# Nanobody swaps against a protein arginine phosphatase

The target is the low molecular weight protein arginine phosphatase from Oscillospiraceae.

Target sequence: MNHILVICSGNICRSPMAEGIIKKIISDFSIPDTMVSSAGLSAYDGEPASEYAIEALEEIGIDIKSHRSRRVMKQDLDEADCIYVMTEQHKNVIIDAVPETENKIVVMEIADPFGQSLAKYRLCCAQMVDYFKKELAVDSL

Starting nanobody, with each chain numbered sequentially rather than by an antibody scheme: EVQLVESGGGLVQTGDSLRLSCAASGSDFSFGDMAWFRQAPGKQRELVARVDFDGAARYADFAKVRFTISRDTAKQTVYLQMSSLRPEDTAVYYCAVAQDMNEYWGQGTQVTVSS

This is the structural model for those sequences.
């Protein structure tokens, strides 16, 4: 697996958090030949991550202040080896646009913390850490 | 063809209120994100406010107290209620919609706030 792509709607909450978390896991466990990026299905280009997303990750030593949102492009989907999305609706939108990506898409089922408390962002963060440690096989024997 | 039509801009005095409207047509935007951006002369375009299809809103820091975004999904229309306007709010205000790996932009409406 060379290229991981994480997609949410706005690319300001869940997917920038996931990108930061995956980068830290790759670094901490010296996972070779792996890259990660994030994008949004309903994103406006150039927006920073939400303040609560930045704060939740900072609490665990991950800095995403330089993140700028971007719209997902067909090239991103084509180049990805694995695509993580948050909901089945996200998957359906991608498949409708680029049907050949279906076999690369994994639905995570992570609830949207947008517009909610910092505690919800912390919960989202913890869920993603646990998810990606298992997914990247660093939580196994 | 997708069209975004802004209205409600104009020349006002410091302290006045304005309500901007933007009607989107040419596609079903029921699951889209709708937003207002602005661009003052010599500055980069900046987000003012955005509202998700579920009604969740996010505001720039300068807008949190004085501006309110809302949408009417049935009319595919987004509104920006601006209160306590200041000369620094002078800009072209753009309506935007983001959905399904696309973003669409209106032509912009001028808001000018005189002292």
């Amino acid at each position: 697996m060379n290229h991981i792509l994480v997609i949410c709607s706005g690319n300001i909450c869940r997917s920038p958090m996931a990108e930061g978390i995956i980068k830290k896991i790759i670094s901490d466990f010296s996972i070779p030949d792996t890259m990660v990026s994030s994008a949004g299905l309903s994103a406006y280009d150039g927006e920073p991550a939400s303040e609560y997303a930045i704060e939740a990750l900072e609490e665990i030593g991950i800095d995403i202040k330089s993140h700028r949102s971007r719209r997902v492009m067909k090239q991103d989907l084509d180049e990805a080896d694995c695509i993580y999305v948050m909901t089945e609706q996200h998957k359906n939108v991608i498949i409708d646009a680029v049907p050949e990506t279906e076999n690369k898409i994994v639905v995570m089922e992570i609830a949207d913390p947008f517009g909610q408390s910092l505690a919800k962002y912390r919960l989202c963060c913890a869920q993603m850490v646990d998810y990606f440690k298992k997914e990247l096989a660093v939580d196994s024997l | 063809e997708v069209q975004l039509v802004e209205s409600g801009g104009g020349l006002v005095q410091t302290g006045d209120s304005l309500r901007l409207s933007c009607a989107a047509s040419g596609s079903d935007f029921s699951f889209g994100d709708m937003a207002w951006f602005r661009q003052a002369p010599g500055k980069q375009r900046e987000l003012v406010a955005r509202v998700d299809f579920d009604g969740a809103a996010r505001y720039a820091d300068f807008a949190k107290v004085r501006f309110t975004i809302s949408r009417d999904t049935a009319k595919q229309t987004v509104y920006l209620q601006m209160s306590s306007l200041r000369p620094e709010d002078t800009a072209v205000y753009y309506c935007a919609v983001a959905q399904d790996m696309n973003e669409y932009w209106g032509q912009g409406t001028q808001v000018t706030v005189s002292s």

All structures here are computational predictions, and all outcomes are calculated from their interfaces rather than measured.

## The CDR2 edge and CDR3 near target R71

The first variant combines A57L and R58H in CDR2, where A57 grazes target F114 and R58 rests against target I12 and F114. Modeling suggests that the binder loses affinity. It has no reliable placement, so lost arginine packing is only a possible cause.

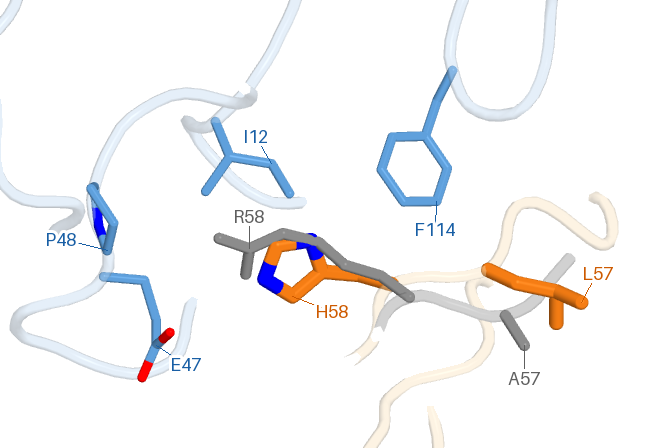
R58H and A57L near target I12 and F114, with old side chains gray, new ones orange and target residues blue. Each close-up shows one of several predicted models, with close polar atoms joined by dashes; the text counts only contacts that most of the models share.

Next come D33N, D52N and E103D together. Binder D33 packs and hydrogen-bonds with target Y44, and D52 sits near the like-charged target D112. Binder E103 forms a salt bridge with target R71, close to target D45. This binder is predicted to engage the target less tightly than the running best, still the starting design. Its pose is too uncertain to single out a cause.

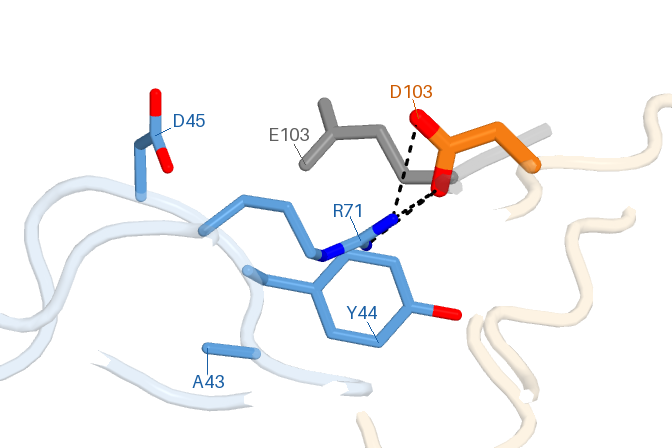
E103D beside target Y44, D45 and R71.

E103D alone shortens the side chain that pairs with target R71. The variant is expected to fall short of the running best. No dependable pose emerges, but aspartate plausibly reaches R71 less well while keeping a negative charge near target D45.

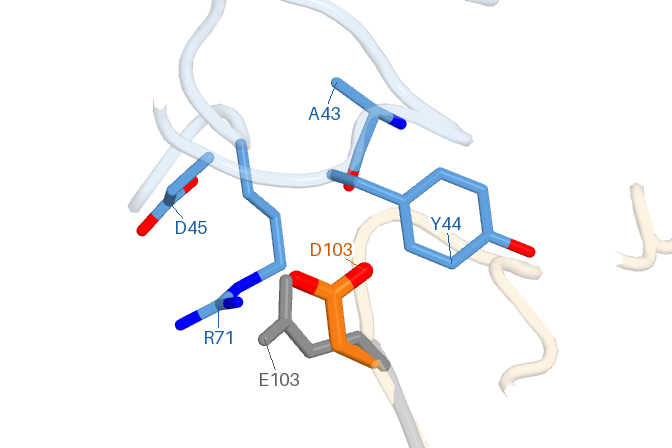
E103D laid onto the earlier design's pose, near target D45 and R71.

## The CDR1 rim

F31Y adds a hydroxyl to a ring that only brushes target Q89. This form is predicted to grip the target more tightly and becomes the running best. Y31 makes no persistent target contact, so the contacts do not explain the gain.

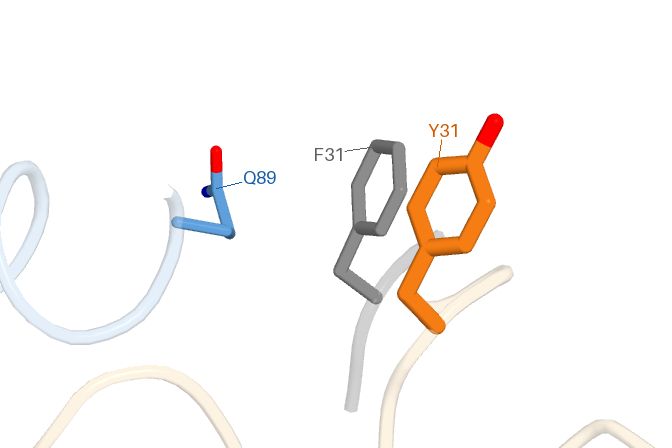
F31Y near target Q89.

## Around target S42, Y44 and R71

E103W puts a bulky indole in place of the glutamate paired with target R71. Modeling suggests a large loss of affinity. The binder finds no convincing pose, perhaps because the ring is too big for this polar spot.

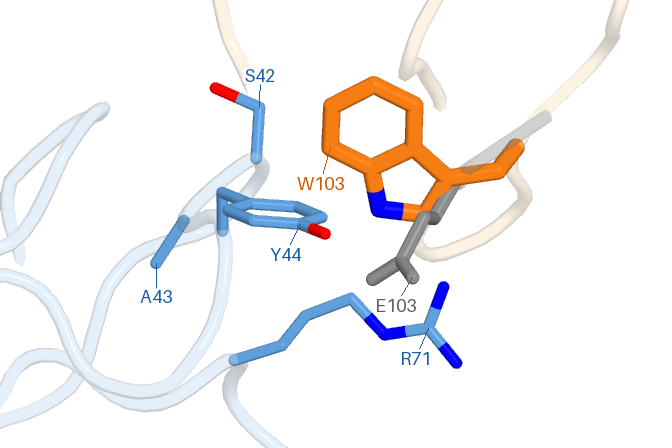
E103W among target S42, A43, Y44 and R71.

A98W enlarges a CDR3 alanine that lies against target S42 and Y44 and hydrogen-bonds to Y44 through its backbone. This binder is computed to engage the target far less tightly than the running best. Its placement is unresolved, but tryptophan probably crowds a space that suits a small residue.

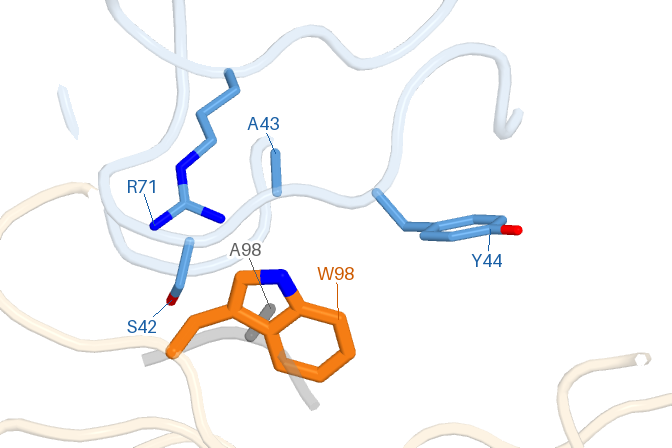
A98W beside target S42, A43 and Y44.

E103Q keeps the side chain's length but removes the charge behind its salt bridge to target R71. The variant is expected to surpass the running best by a wide margin, and the swap is carried forward. Q103 still lies against R71 and now hydrogen-bonds to the backbone of target A43. An amide can donate a hydrogen bond where a carboxylate cannot, which likely outweighs the lost ion pair.

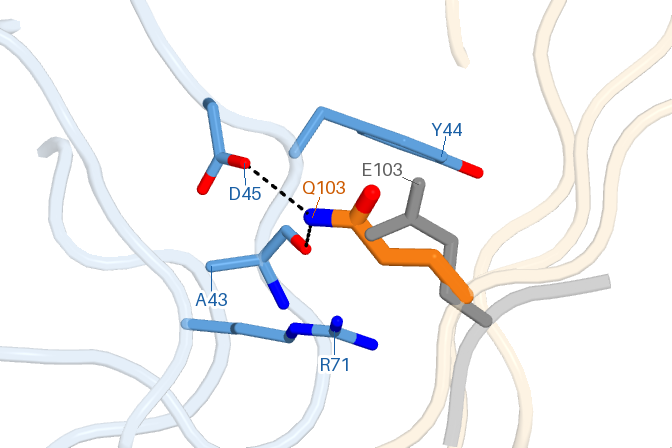
E103Q with target A43, D45 and R71.

A98G and Q103Y remove the methyl nestled against target S42, A43 and Y44 and replace the amide bonded to A43 with a ring. This form is predicted to grip far less tightly, and it has no trustworthy pose. The result echoes tryptophan at 103, though glycine's flexibility could also contribute.

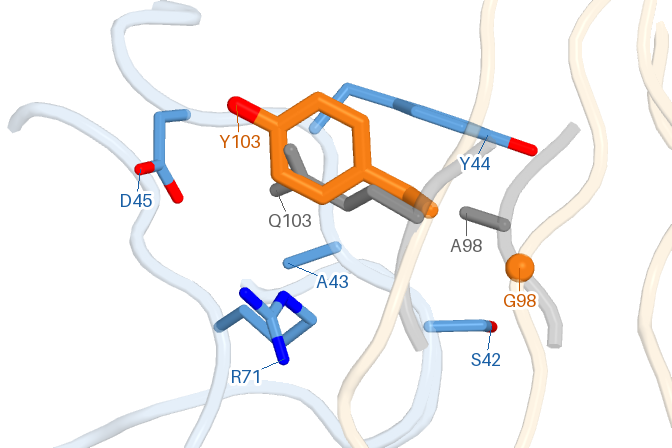
Q103Y and A98G near target S42, A43, Y44 and R71.

A98S adds just a hydroxyl to that same alanine beside target S42, A43 and Y44. Modeling suggests that the binder loses affinity. S98 hydrogen-bonds to the S42 backbone but no longer touches A43, and binder R50 loses its own bond to that backbone. The new bond may merely displace an existing one.

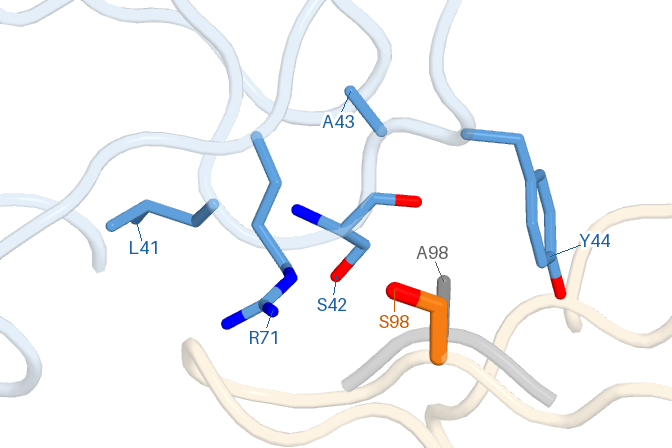
A98S beside target S42, A43 and Y44.

The next variant carries D33N, D52I and A98P. Binder D33 and A98 both hold target Y44, while D52 touches target F114. This binder is predicted to engage the target much less tightly than the running best. The pose shifts, bringing I52 against target Y44 and E47, while binder F37 leaves Y44 and binder A56 leaves F114. The rearrangement probably costs more than its new contacts return, but no single swap can be blamed.

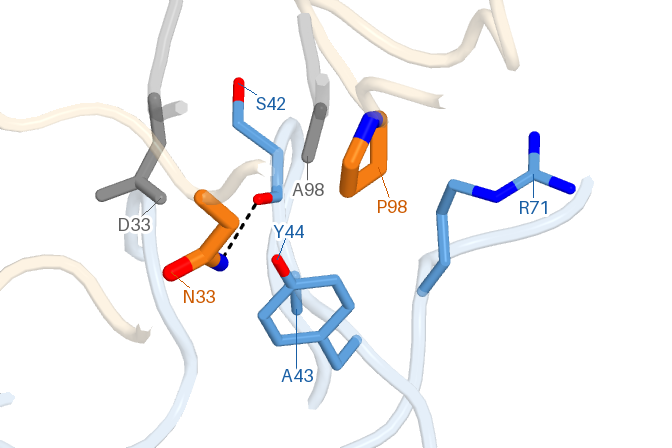
A98P and D33N around target S42, A43 and Y44.

## The flanks at target F114 and V93

A57F, R58L and D100E come together. In the running best, A57 skims target F114, and D100 touches target V93 and pairs backbones with target L41. Binder R58 contacts target I12 and F114, salt-bridges target E47 and bonds to the target backbone at P48 and A49. The variant is expected to fall short of the running best. F57 and E100 keep the old contacts, but L58 retains only F114, making position 58 the likeliest suspect.

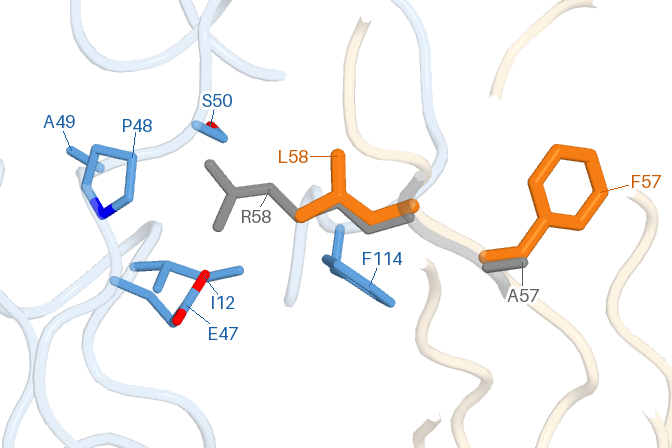
R58L and A57F near target I12, E47, P48 and F114.

D100S trims the aspartate resting on target V93. This form is predicted to grip less tightly. The backbone bond to target L41 survives, but the V93 contact goes, as does binder R58's bond to target A49. Serine may be too short to reach the valine.

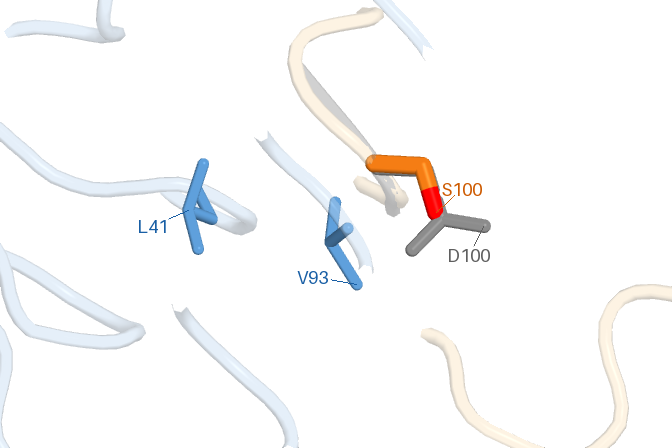
D100S with target L41 and V93.

A56M lengthens a CDR2 side chain that sits on target F114. Modeling suggests that affinity stays about the same, so the swap is not kept. M56 reaches target G115 as well, but that contact may only repay the cost of ordering a flexible side chain.

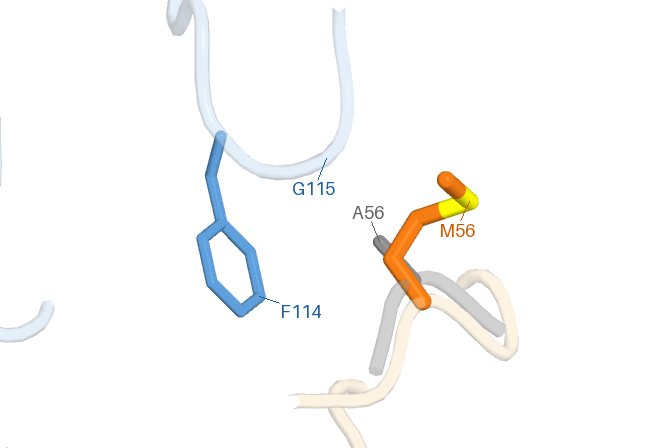
A56M beside target F114 and G115.

D54N and R58Q neutralize an aspartate with no lasting target contact and the arginine spanning target I12, E47, P48, A49 and F114. This binder is predicted to engage the target more tightly than the running best, and both swaps are kept. N54 has no stable partner either, Q58 touches only F114, and binder R50 loses its salt bridge to E47. These contacts do not account for the gain, and neither swap can claim it alone.

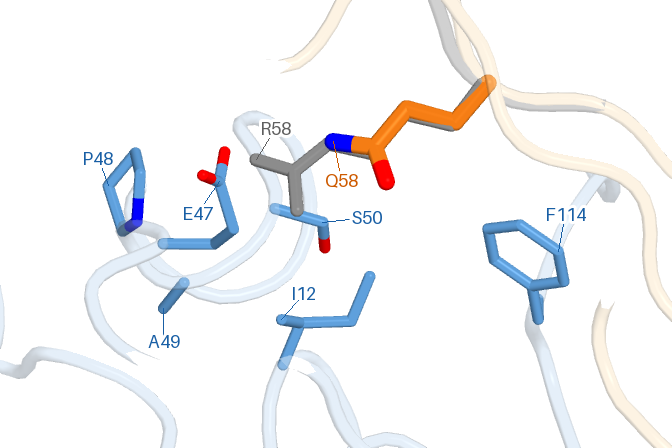
R58Q near target I12, E47, P48 and F114.

## Along the target loop from S42 to P48

D33I places a branched hydrocarbon where aspartate packs and hydrogen-bonds with target Y44. The variant is expected to fall short of the running best. I33 keeps the backbone bond to Y44 and packs against it and target S42, but the side-chain bond is gone. That loss, with binder R50 leaving Y44 and binder A98 leaving target A43, may outweigh a new Y44 contact from binder W105.

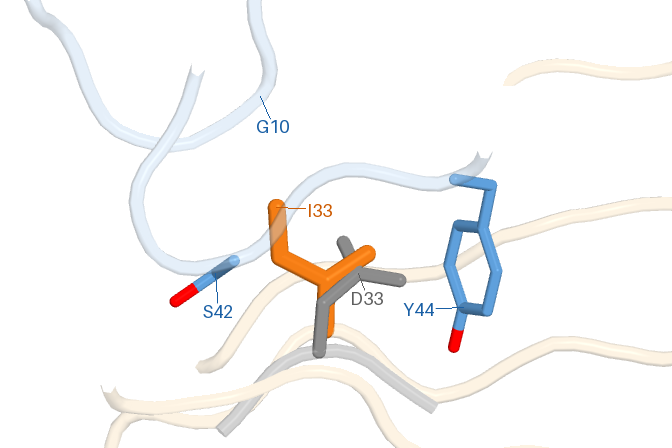
D33I near target G10, S42 and Y44.

D33I and A98S now appear together with F53H. Binder D33 and A98 both contact target Y44, while F53 has no regular partner on the target. This form is predicted to grip more tightly and becomes the running best. I33 and S98 both lie against target S42 and Y44, S98 bonds to the S42 backbone, and H53 makes no sustained contact. Binder R50 regains its salt bridge to target E47, though binder D100 loses its backbone bond to target L41. D33I and A98S each hurt alone, so their effects seem to depend on context, possibly including H53.

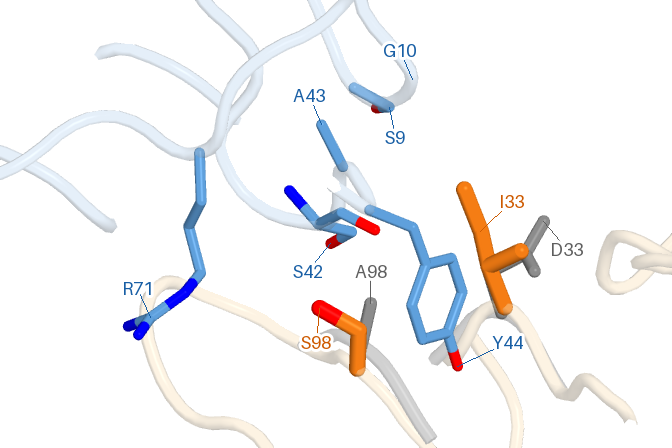
A98S and D33I around target S42, A43 and Y44.

Q58P replaces a glutamine that now touches target I12 and hydrogen-bonds to the backbone of target P48. Modeling suggests that the binder loses affinity, so glutamine stays. P58 touches target F114 instead, and binder R50 also loses I12. Proline cannot donate a hydrogen bond and constrains the backbone, and either could explain the drop.

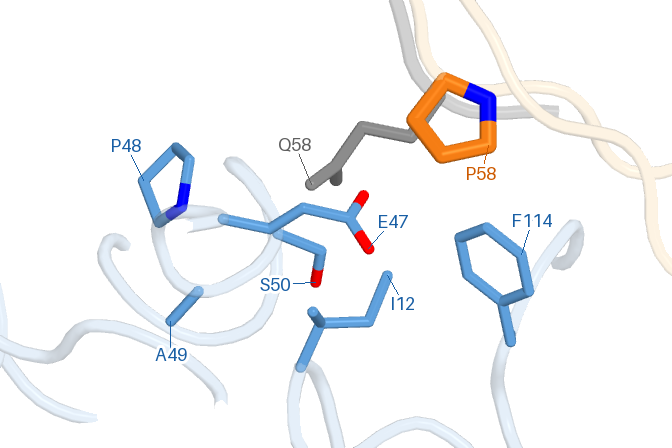
Q58P near target I12, P48 and F114.

## The whole interface

The best design carries F31Y, D33I, F53H, D54N, R58Q, A98S and E103Q. It is predicted to bind far better than the start, with a confidently modeled interface.

Its sequence: EVQLVESGGGLVQTGDSLRLSCAASGSDFSYGIMAWFRQAPGKQRELVARVDHNGAAQYADFAKVRFTISRDTAKQTVYLQMSSLRPEDTAVYYCAVSQDMNQYWGQGTQVTVSS

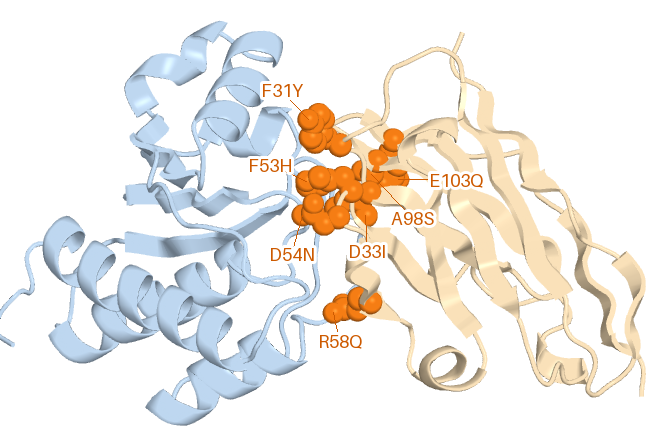
The whole complex, with the target pale blue, the binder pale orange and side chains that differ from the start as orange spheres.

The predictions favor a binder that surrounds target Y44, here with I33, A35, F37, A96, S98 and Q103, and bonds to it through the backbone at 33, 96 and 98. On one side, binder M101 holds target L41 and V72, and D100 reaches target V93. On the other, binder D52 and A56 cover target F114, while binder R50 and K64 form salt bridges with target E47 and E51, respectively.

The clearest predicted preference is glutamine at binder position 103, a neutral side chain long enough to bond to the target backbone. Position 98 is best kept small, with serine favored only alongside I33 and H53. Glutamine at 58 is favored together with N54, and tyrosine at 31 helps for reasons the contacts leave open. The predictions argue against aromatic rings or aspartate at 103, bulk at 98, proline at 58 and serine at 100.